# Tuning a nanobody against an Acb2/Tad1 hairpin domain protein

The target was an Acb2/Tad1 hairpin domain-containing protein from an unclassified Bendigovirus.

Target sequence, possibly a single domain of the protein: MAEEWDHASQMQRFTEPPNTAVSTWEIREAFCDLAELLMDRLPKNREAFVAMNNLETACLYAVKAAQA

Starting nanobody, numbered sequentially rather than by an antibody scheme: QVQLVESGGGLVQAGDSLRLSCAASGRTDSLKVVAWFRQAPGKEREFVAAINWRRGSTYYADSVRGRFTISKDNAKNTVNLRMNSLKSEDTAIYYCAAQEIGLRLLKALPSAYDYWGQGTQVTVSS

Structure prediction before any mutation:
Amino acid sequence: MAEEWDHASQMQRFTEPPNTAVSTWEIREAFCDLAELLMDRLPKNREAFVAMNNLETACLYAVKAAQA
Amino acid sequence: QVQLVESGGGLVQAGDSLRLSCAASGRTDSLKVVAWFRQAPGKEREFVAAINWRRGSTYYADSVRGRFTISKDNAKNTVNLRMNSLKSEDTAIYYCAAQEIGLRLLKALPSAYDYWGQGTQVTVSS
């Protein structure tokens, strides 16, 4: 039995807080595309969770940098 | 391979509401983003709002945020723009545009869009 990703919960990591500029939305959409690819191609294991966590951190700082 | 047809434009008074529709036909499974742009006389086309075709995430230009709502009707392959609290500054030809799935990341530039409708006139009198 393969355990499935909870797509809604994972995608929420890349959509908070609300966007304040179009460049922020564009950045988040790119990270969302990559998160979906990872969930589509990676099994739900420890390494995949680490990849998702690092992706979220990268998105957070990219958005912060775009808003500075 | 995608056709976009706008409808719903018209003449309204300031403070009124209006609903625009964009019907997409053809290979709609290849779409990534559908957006509304507008162009007032003598000005360049201006980004209004966008929706991701699959995820449904939305974005609004500052000038319309809180007043306009973009949504998608999956059953009809239609993207709608509900425009509330219209101002004379909203007077323009409104265009529906669609971006194919691909590597383009920019969403607010007209050059990022592959398909365009013919436009529908919205006129807001004071």
């Amino acid at each position: 039995m393969a355990e499935e990703w909870d797509h809604a919960s994972q995608m929420q990591r890349f959509t908070e807080p609300p966007n304040t500029a179009v460049s922020t939305w564009e950045i988040r959409e790119a990270f969302c595309d990559l998160a979906e690819l990872l969930m589509d191609r990676l099994p739900k294991n420890r390494e995949a969770f680490v990849a998702m966590n690092n992706l979220e951190t990268a998105c957070l700082y990219a958005v912060k940098a775009a808003q500075a | 391979q995608v056709q976009l047809v706008e409808s719903g434009g018209g003449l309204v008074q300031a403070g009124d509401s209006l609903r625009l529709s964009c019907a997409a036909s053809g290979r709609t499974d290849s779409l990534k983003v559908v957006a509304w742009f507008r162009q007032a006389p003598g000005k360049e086309r201006e980004f209004v709002a966008a929706i991701n075709w699959r995820r449904g995430s939305t974005y609004y230009a500052d000038s319309v945020r809180g007043r306009f709502t973009i949504s998608k009707d999956n059953a009809k392959n239609t993207v709608n723009l509900r425009m509330n609290s219209l101002k004379s500054e909203d007077t323009a030809i409104y265009y529906c545009a669609a971006q194919e799935i691909g590597l383009r990341l920019l969403k607010a530039l007209p050059s990022a869009y592959d398909y365009w409708g013919q436009g529908t006139q919205v006129t807001v009198s004071s």

The site ran from a target loop at N19, T20 and A21 along a helix bearing hydrophobic V22 and W25, then acidic E26, E29, D33 and E36. All structures and binding outcomes here were computed, and none was tested experimentally. Each design was made from, and compared with, the best one so far, called the reference.

1. T58->Q + L105->Y. In the starting nanobody, T58 in CDR2 grazed target W25, and L105 in CDR3 rested on target A30. Predicted binding was about the same, so the reference stayed. The model could not place the variant reliably, leaving its contacts unknown.

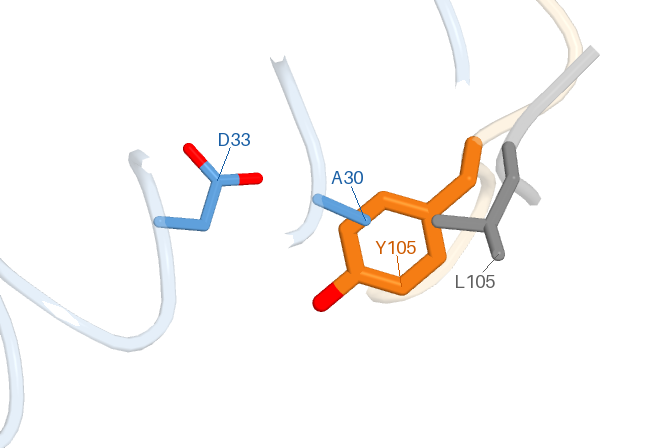
L105->Y near target A30 and D33, with the old side chain gray, the new one orange and target residues blue. Only one of the repeated predictions is pictured each time, with dashes for its possible hydrogen bonds; a bond that most other predictions lack is treated as absent in the text.

2. T58->Q + K107->W. The same CDR2 mutation was paired with replacing K107, which lay against target W25 and E26 and hydrogen-bonded to E26 through its backbone. This design was predicted to bind more weakly. No dependable pose emerged to explain why.

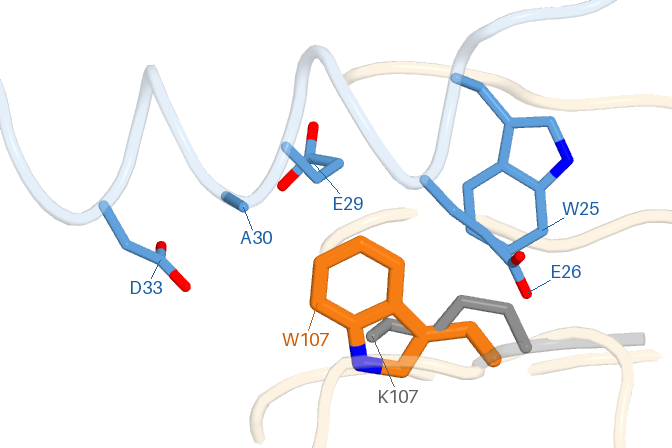
K107->W beside target W25, E26 and E29.

3. V33->R + L105->Y. V33 in CDR1 had brushed target W25, while L105 met target A30. The result was a poorer predicted binder. Its placement was uncertain, though a long, charged arginine may have fitted badly in a small valine's space.

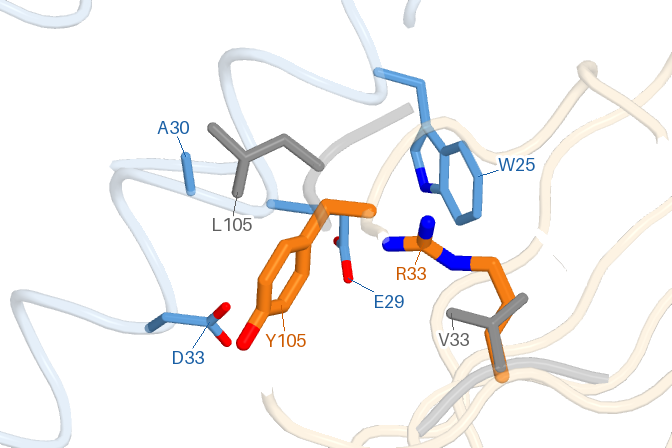
V33->R + L105->Y laid onto the reference pose, near target W25, E29, A30 and D33.

4. V33->Q + Y59->I. Besides V33, this changed CDR2's Y59, which covered target N19, A21, V22 and W25 and hydrogen-bonded to the V22 backbone. The pair was predicted to be harmful. Without a trustworthy structure, the cause remained open.

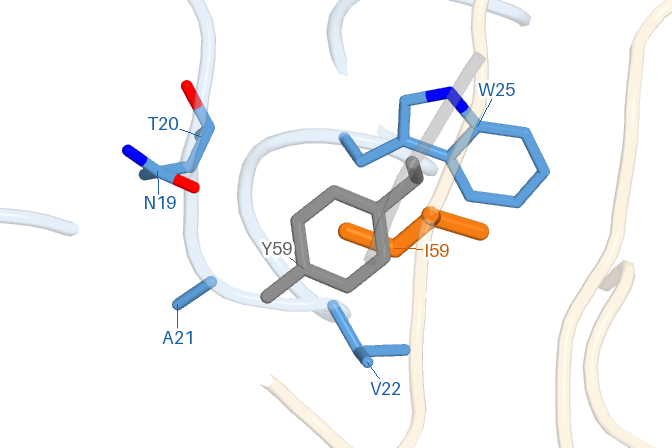
Y59->I beside target N19, A21, V22 and W25.

5. K32->V + L106->K. Nanobody K32 formed a salt bridge with target D33, and L106 just reached target E26. A weaker binder was expected. The new contacts were unresolved, but valine cannot form a salt bridge, which may have contributed.

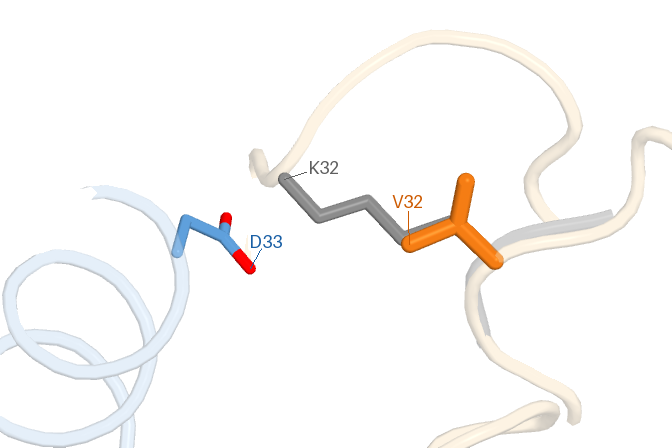
K32->V laid onto the reference pose, opposite target D33.

6. T58->Q + Y59->G. These mutations replaced the threonine at the edge of target W25 and removed the tyrosine ring spanning the target's loop and helix. The design was predicted to bind far more tightly and became the reference. Q58 and G59 made only glancing contacts, and nanobody R55 lost a hydrogen bond to the backbone of target E29. However, framework F47 now met target V22, while framework Y60 lay against target N19 and formed a backbone-to-backbone hydrogen bond with target T20. Removing the ring plausibly let the framework approach the target, although neither mutation was tested alone.

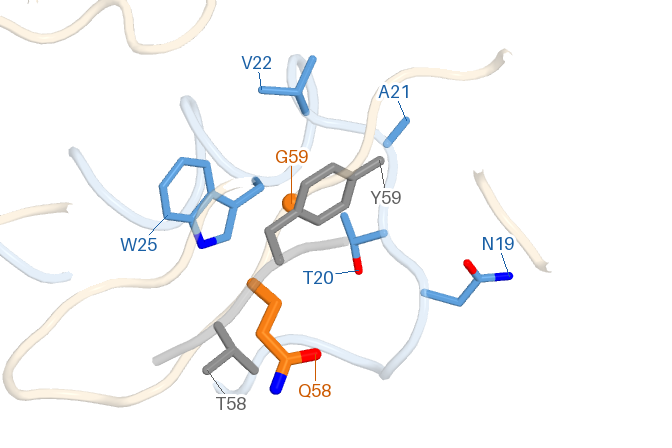
T58->Q + Y59->G beside target N19, T20, A21, V22 and W25.

7. L105->Y + K107->W. In the new reference, L105 only skimmed target E26 and A30, while K107 still lay against target W25 and E26. This combination was expected to be a stronger binder and became the reference, with Q58 and G59 retained. Y105 rested on target A30 and D33 and hydrogen-bonded to D33. W107 kept the lysine's contacts, including the backbone bond to target E26, and extended to target E29. The broad rings probably covered the helix better. Both mutations had appeared in designs that brought no gain, suggesting that they needed each other or the remodeled CDR2.

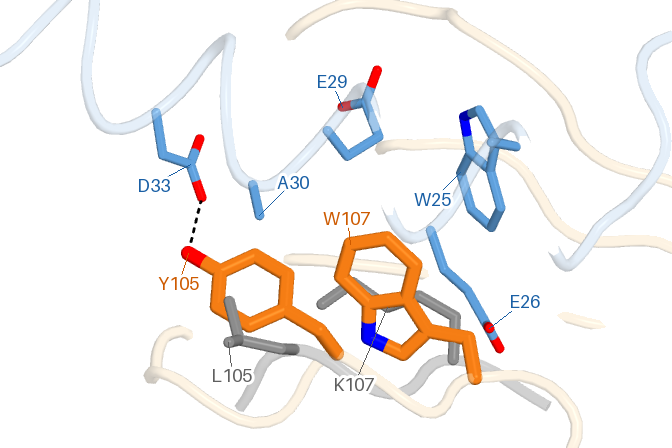
L105->Y + K107->W along target W25, E26, E29, A30 and D33.

8. K32->N + R55->Q. K32 paired with target D33, while R55 in CDR2 formed salt bridges with target E29, D33 and E36 and leaned on target C32. The variant was predicted to bind far more weakly. N32 held no steady contact, and Q55 scarcely reached target E29. Nanobody R54 also lost its bridge to target E36, and Y105 its packing against target D33. Neutral amides were apparently poor substitutes for positive charges facing this acidic patch.

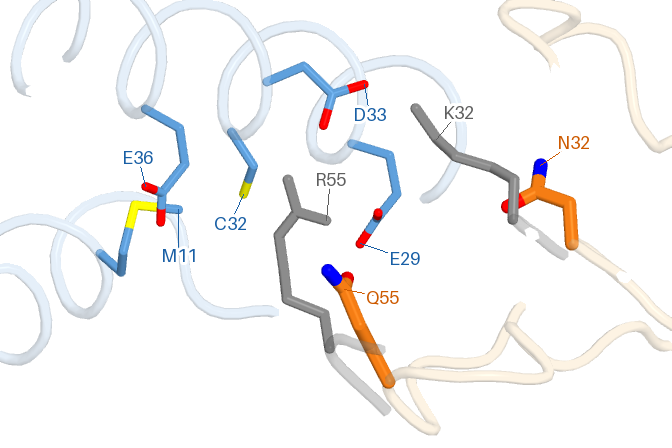
K32->N + R55->Q facing target E29, C32, D33 and E36.

9. Q58->T + Q99->S. Q58, which lightly touched target T20 and W25, reverted to threonine, and Q99 in CDR3 had no lasting target contact. Together the mutations were predicted to be very harmful. No reliable pose was found, and the sparse original contacts did not explain the loss.

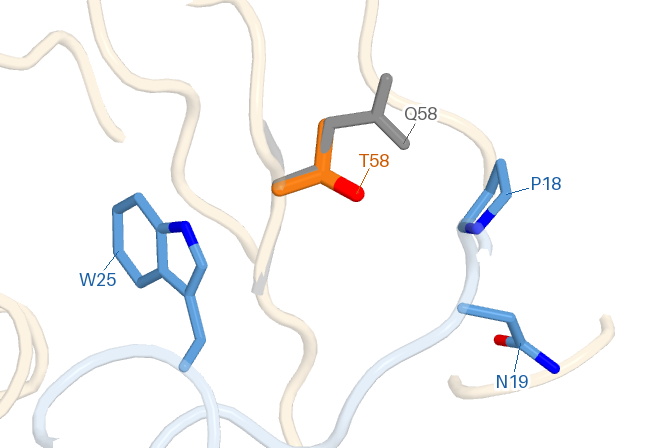
Q58->T laid onto the reference pose, near target P18, N19 and W25.

10. N52->S + W107->L. N52 in CDR2 hydrogen-bonded to target E29, and W107 spanned target W25, E26 and E29. This made a poorer predicted binder. S52 lost the hydrogen bond, L107 held target W25 and E26 but not E29, and nanobody R54 lost its bridge to target E36. The smaller side chains likely loosened the hold around E29.

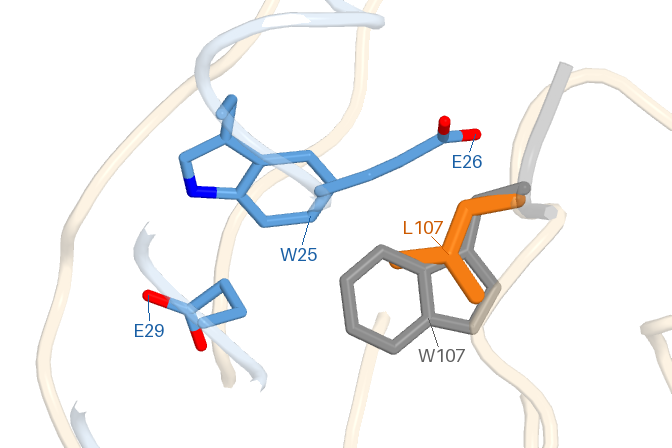
W107->L against target W25, E26 and E29.

11. I51->V + S57->T. In CDR2, I51 grazed target W25, and S57 hydrogen-bonded to target W25 and E29. The pair was predicted to be harmless but no real gain, so it was not kept. V51 made the same light contact, and T57 preserved both bonds, presumably because threonine also offers a hydroxyl on a short side chain.

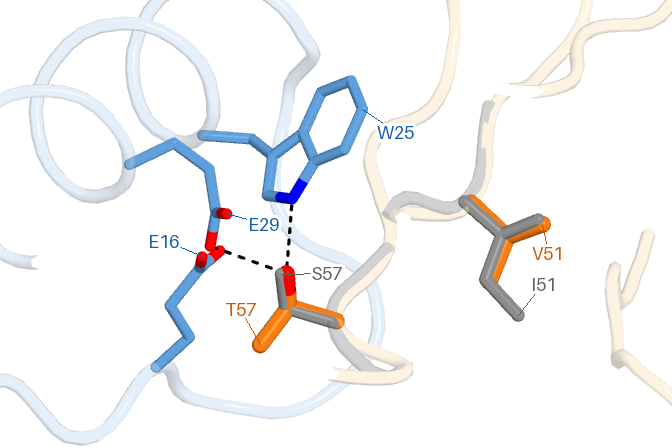
I51->V + S57->T near target E16, W25 and E29.

12. N52->W + S57->I. Both original residues hydrogen-bonded to target E29, and S57 also to target W25. A much weaker binder was expected. The pose was uncertain, but larger, hydrophobic side chains may have crowded E29 while depriving it of polar partners.

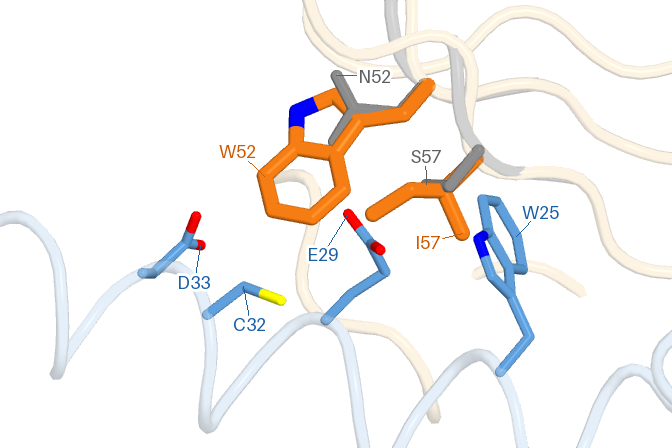
N52->W + S57->I laid onto the reference pose, near target W25, E29, C32 and D33.

13. A50->L + S57->D. Nanobody A50 sat against target W25, which S57 bonded along with target E29. This design was predicted to bind much more weakly. L50 added contact with target V22 and D57 with target E16, but D57 also put a negative charge near target E29. Nanobody K32 gained a bridge to E29 and R55 reached target M11, yet R55 and Y105 both lost their bonds to target D33. Charge repulsion, leucine's bulk or both may have shifted the interface.

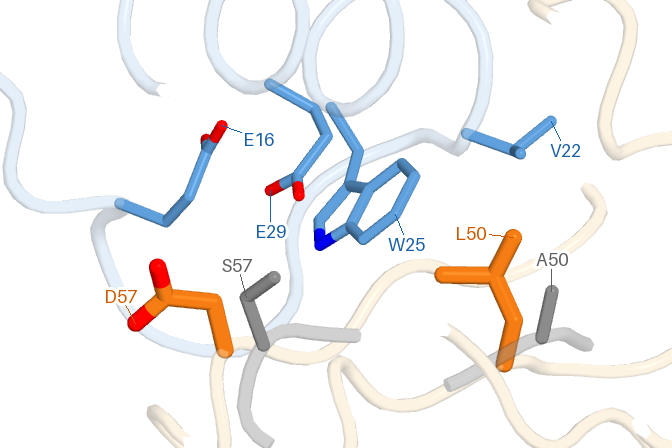
A50->L + S57->D among target E16, V22, W25 and E29.

14. K32->S + S57->E. K32 had supplied a salt bridge to target D33, and S57 hydrogen bonds to target W25 and E29. The outcome was a far poorer predicted binder. It had no dependable pose, but removing a positive charge and adding a negative one probably suited the acidic helix badly.

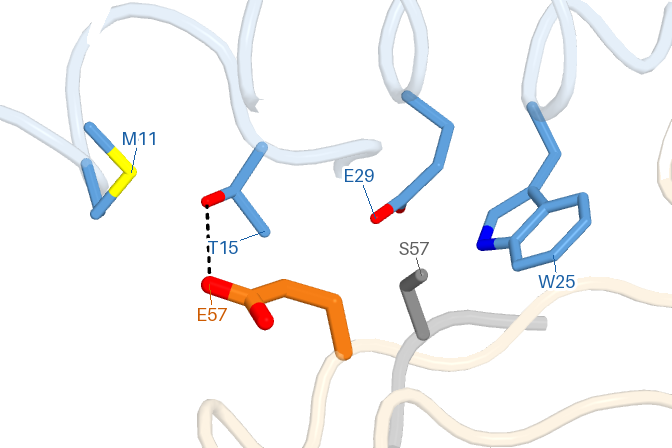
S57->E near target M11, T15, W25 and E29.

15. S57->R + Y105->G. Arginine replaced the serine bonded to target W25 and E29, and glycine the tyrosine on target A30 and D33. These mutations were predicted to be very harmful. Contacts could not be assigned, but arginine may have been too large despite its complementary charge, and glycine had no ring or hydroxyl to offer.

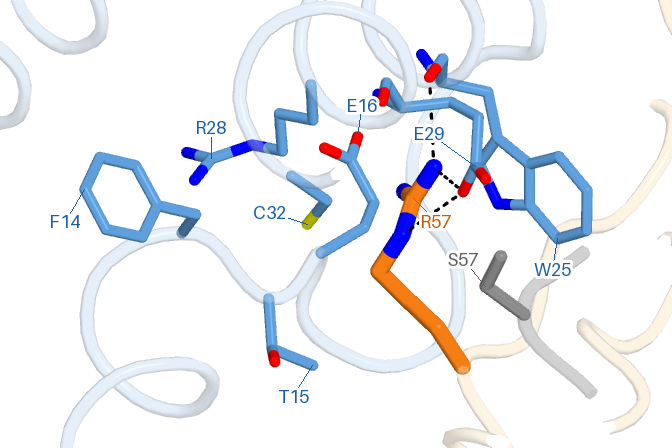
S57->R near target E16, W25, R28 and E29.

16. V33->I + Y105->F. Nanobody V33 rested on target W25, while Y105 touched target A30 and hydrogen-bonded to target D33. The variant was expected to be a weaker binder. I33 kept the W25 contact and F105 stayed on A30, but both the bond and the packing with D33 disappeared. The missing hydroxyl was the likeliest cause, though I33 could have contributed.

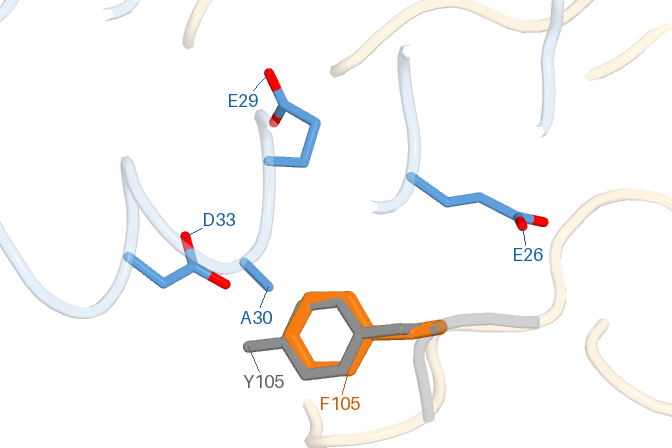
Y105->F beside target A30 and D33.

17. G59->K + Y105->R. G59 lay in light contact with target T20, V22 and W25, and Y105 engaged target A30 and D33. The design was predicted to bind far more weakly. Its placement was unresolved, but lysine may have refilled the space opened by glycine, and arginine may have been a poor stand-in for the ring.

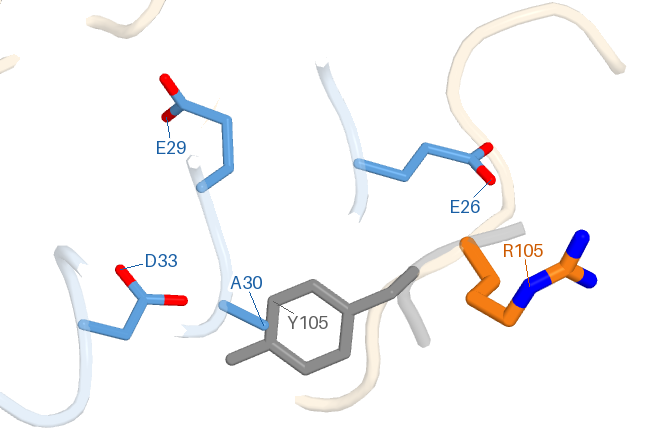
Y105->R beside target E26, E29, A30 and D33.

18. R54->S + Y105->I. R54 in CDR2 formed a salt bridge with target E36, and Y105 lay across target A30 and D33. A much poorer predicted binder resulted. No reliable structure was available, but losing both the charge facing E36 and the hydroxyl facing D33 was a plausible cause.

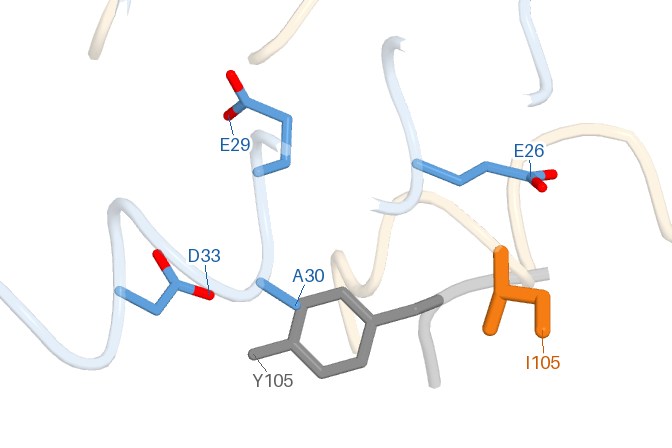
Y105->I laid onto the reference pose, near target A30 and D33.

The best overall was design 7, carrying T58->Q + Y59->G + L105->Y + K107->W. It was predicted to bind far more tightly than the starting nanobody, with moderate confidence in the modeled interface.

Final sequence: QVQLVESGGGLVQAGDSLRLSCAASGRTDSLKVVAWFRQAPGKEREFVAAINWRRGSQGYADSVRGRFTISKDNAKNTVNLRMNSLKSEDTAIYYCAAQEIGLRYLWALPSAYDYWGQGTQVTVSS

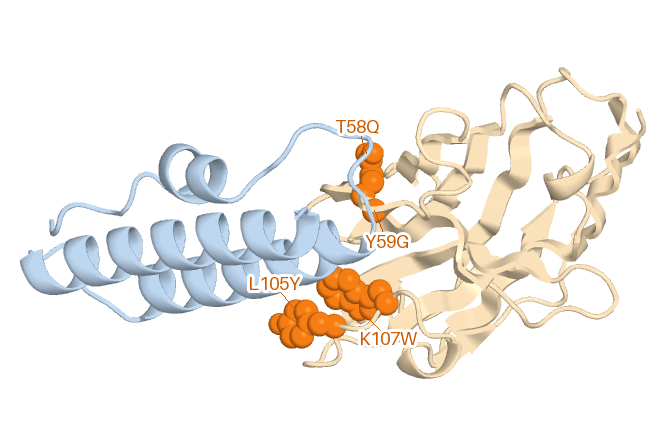
The final complex, with the target pale blue, the nanobody pale orange and the mutated side chains as orange spheres.

Overall, the predictions favored positive charges at nanobody K32, R54 and R55, facing target E29, D33 and E36. They also favored compact hydrogen-bonding partners for target E29: asparagine at nanobody position 52, and serine or threonine at 57. In CDR3, the preferred pair was Y105, bonded to target D33, and W107, spread over target W25, E26 and E29. Nanobody V33 and A50 gave target W25 small hydrophobic neighbors, while F47 and A108 met target V22. G59, together with Q58, appeared to let framework Y60 and R65 lie against the target loop.

The predictions disfavored designs that neutralized the nanobody's basic residues, put bulk at 52, placed acidic or large side chains at 57, refilled 59 or gave up Y105. Because the mutations always came in pairs, these preferences for single positions remain inferences.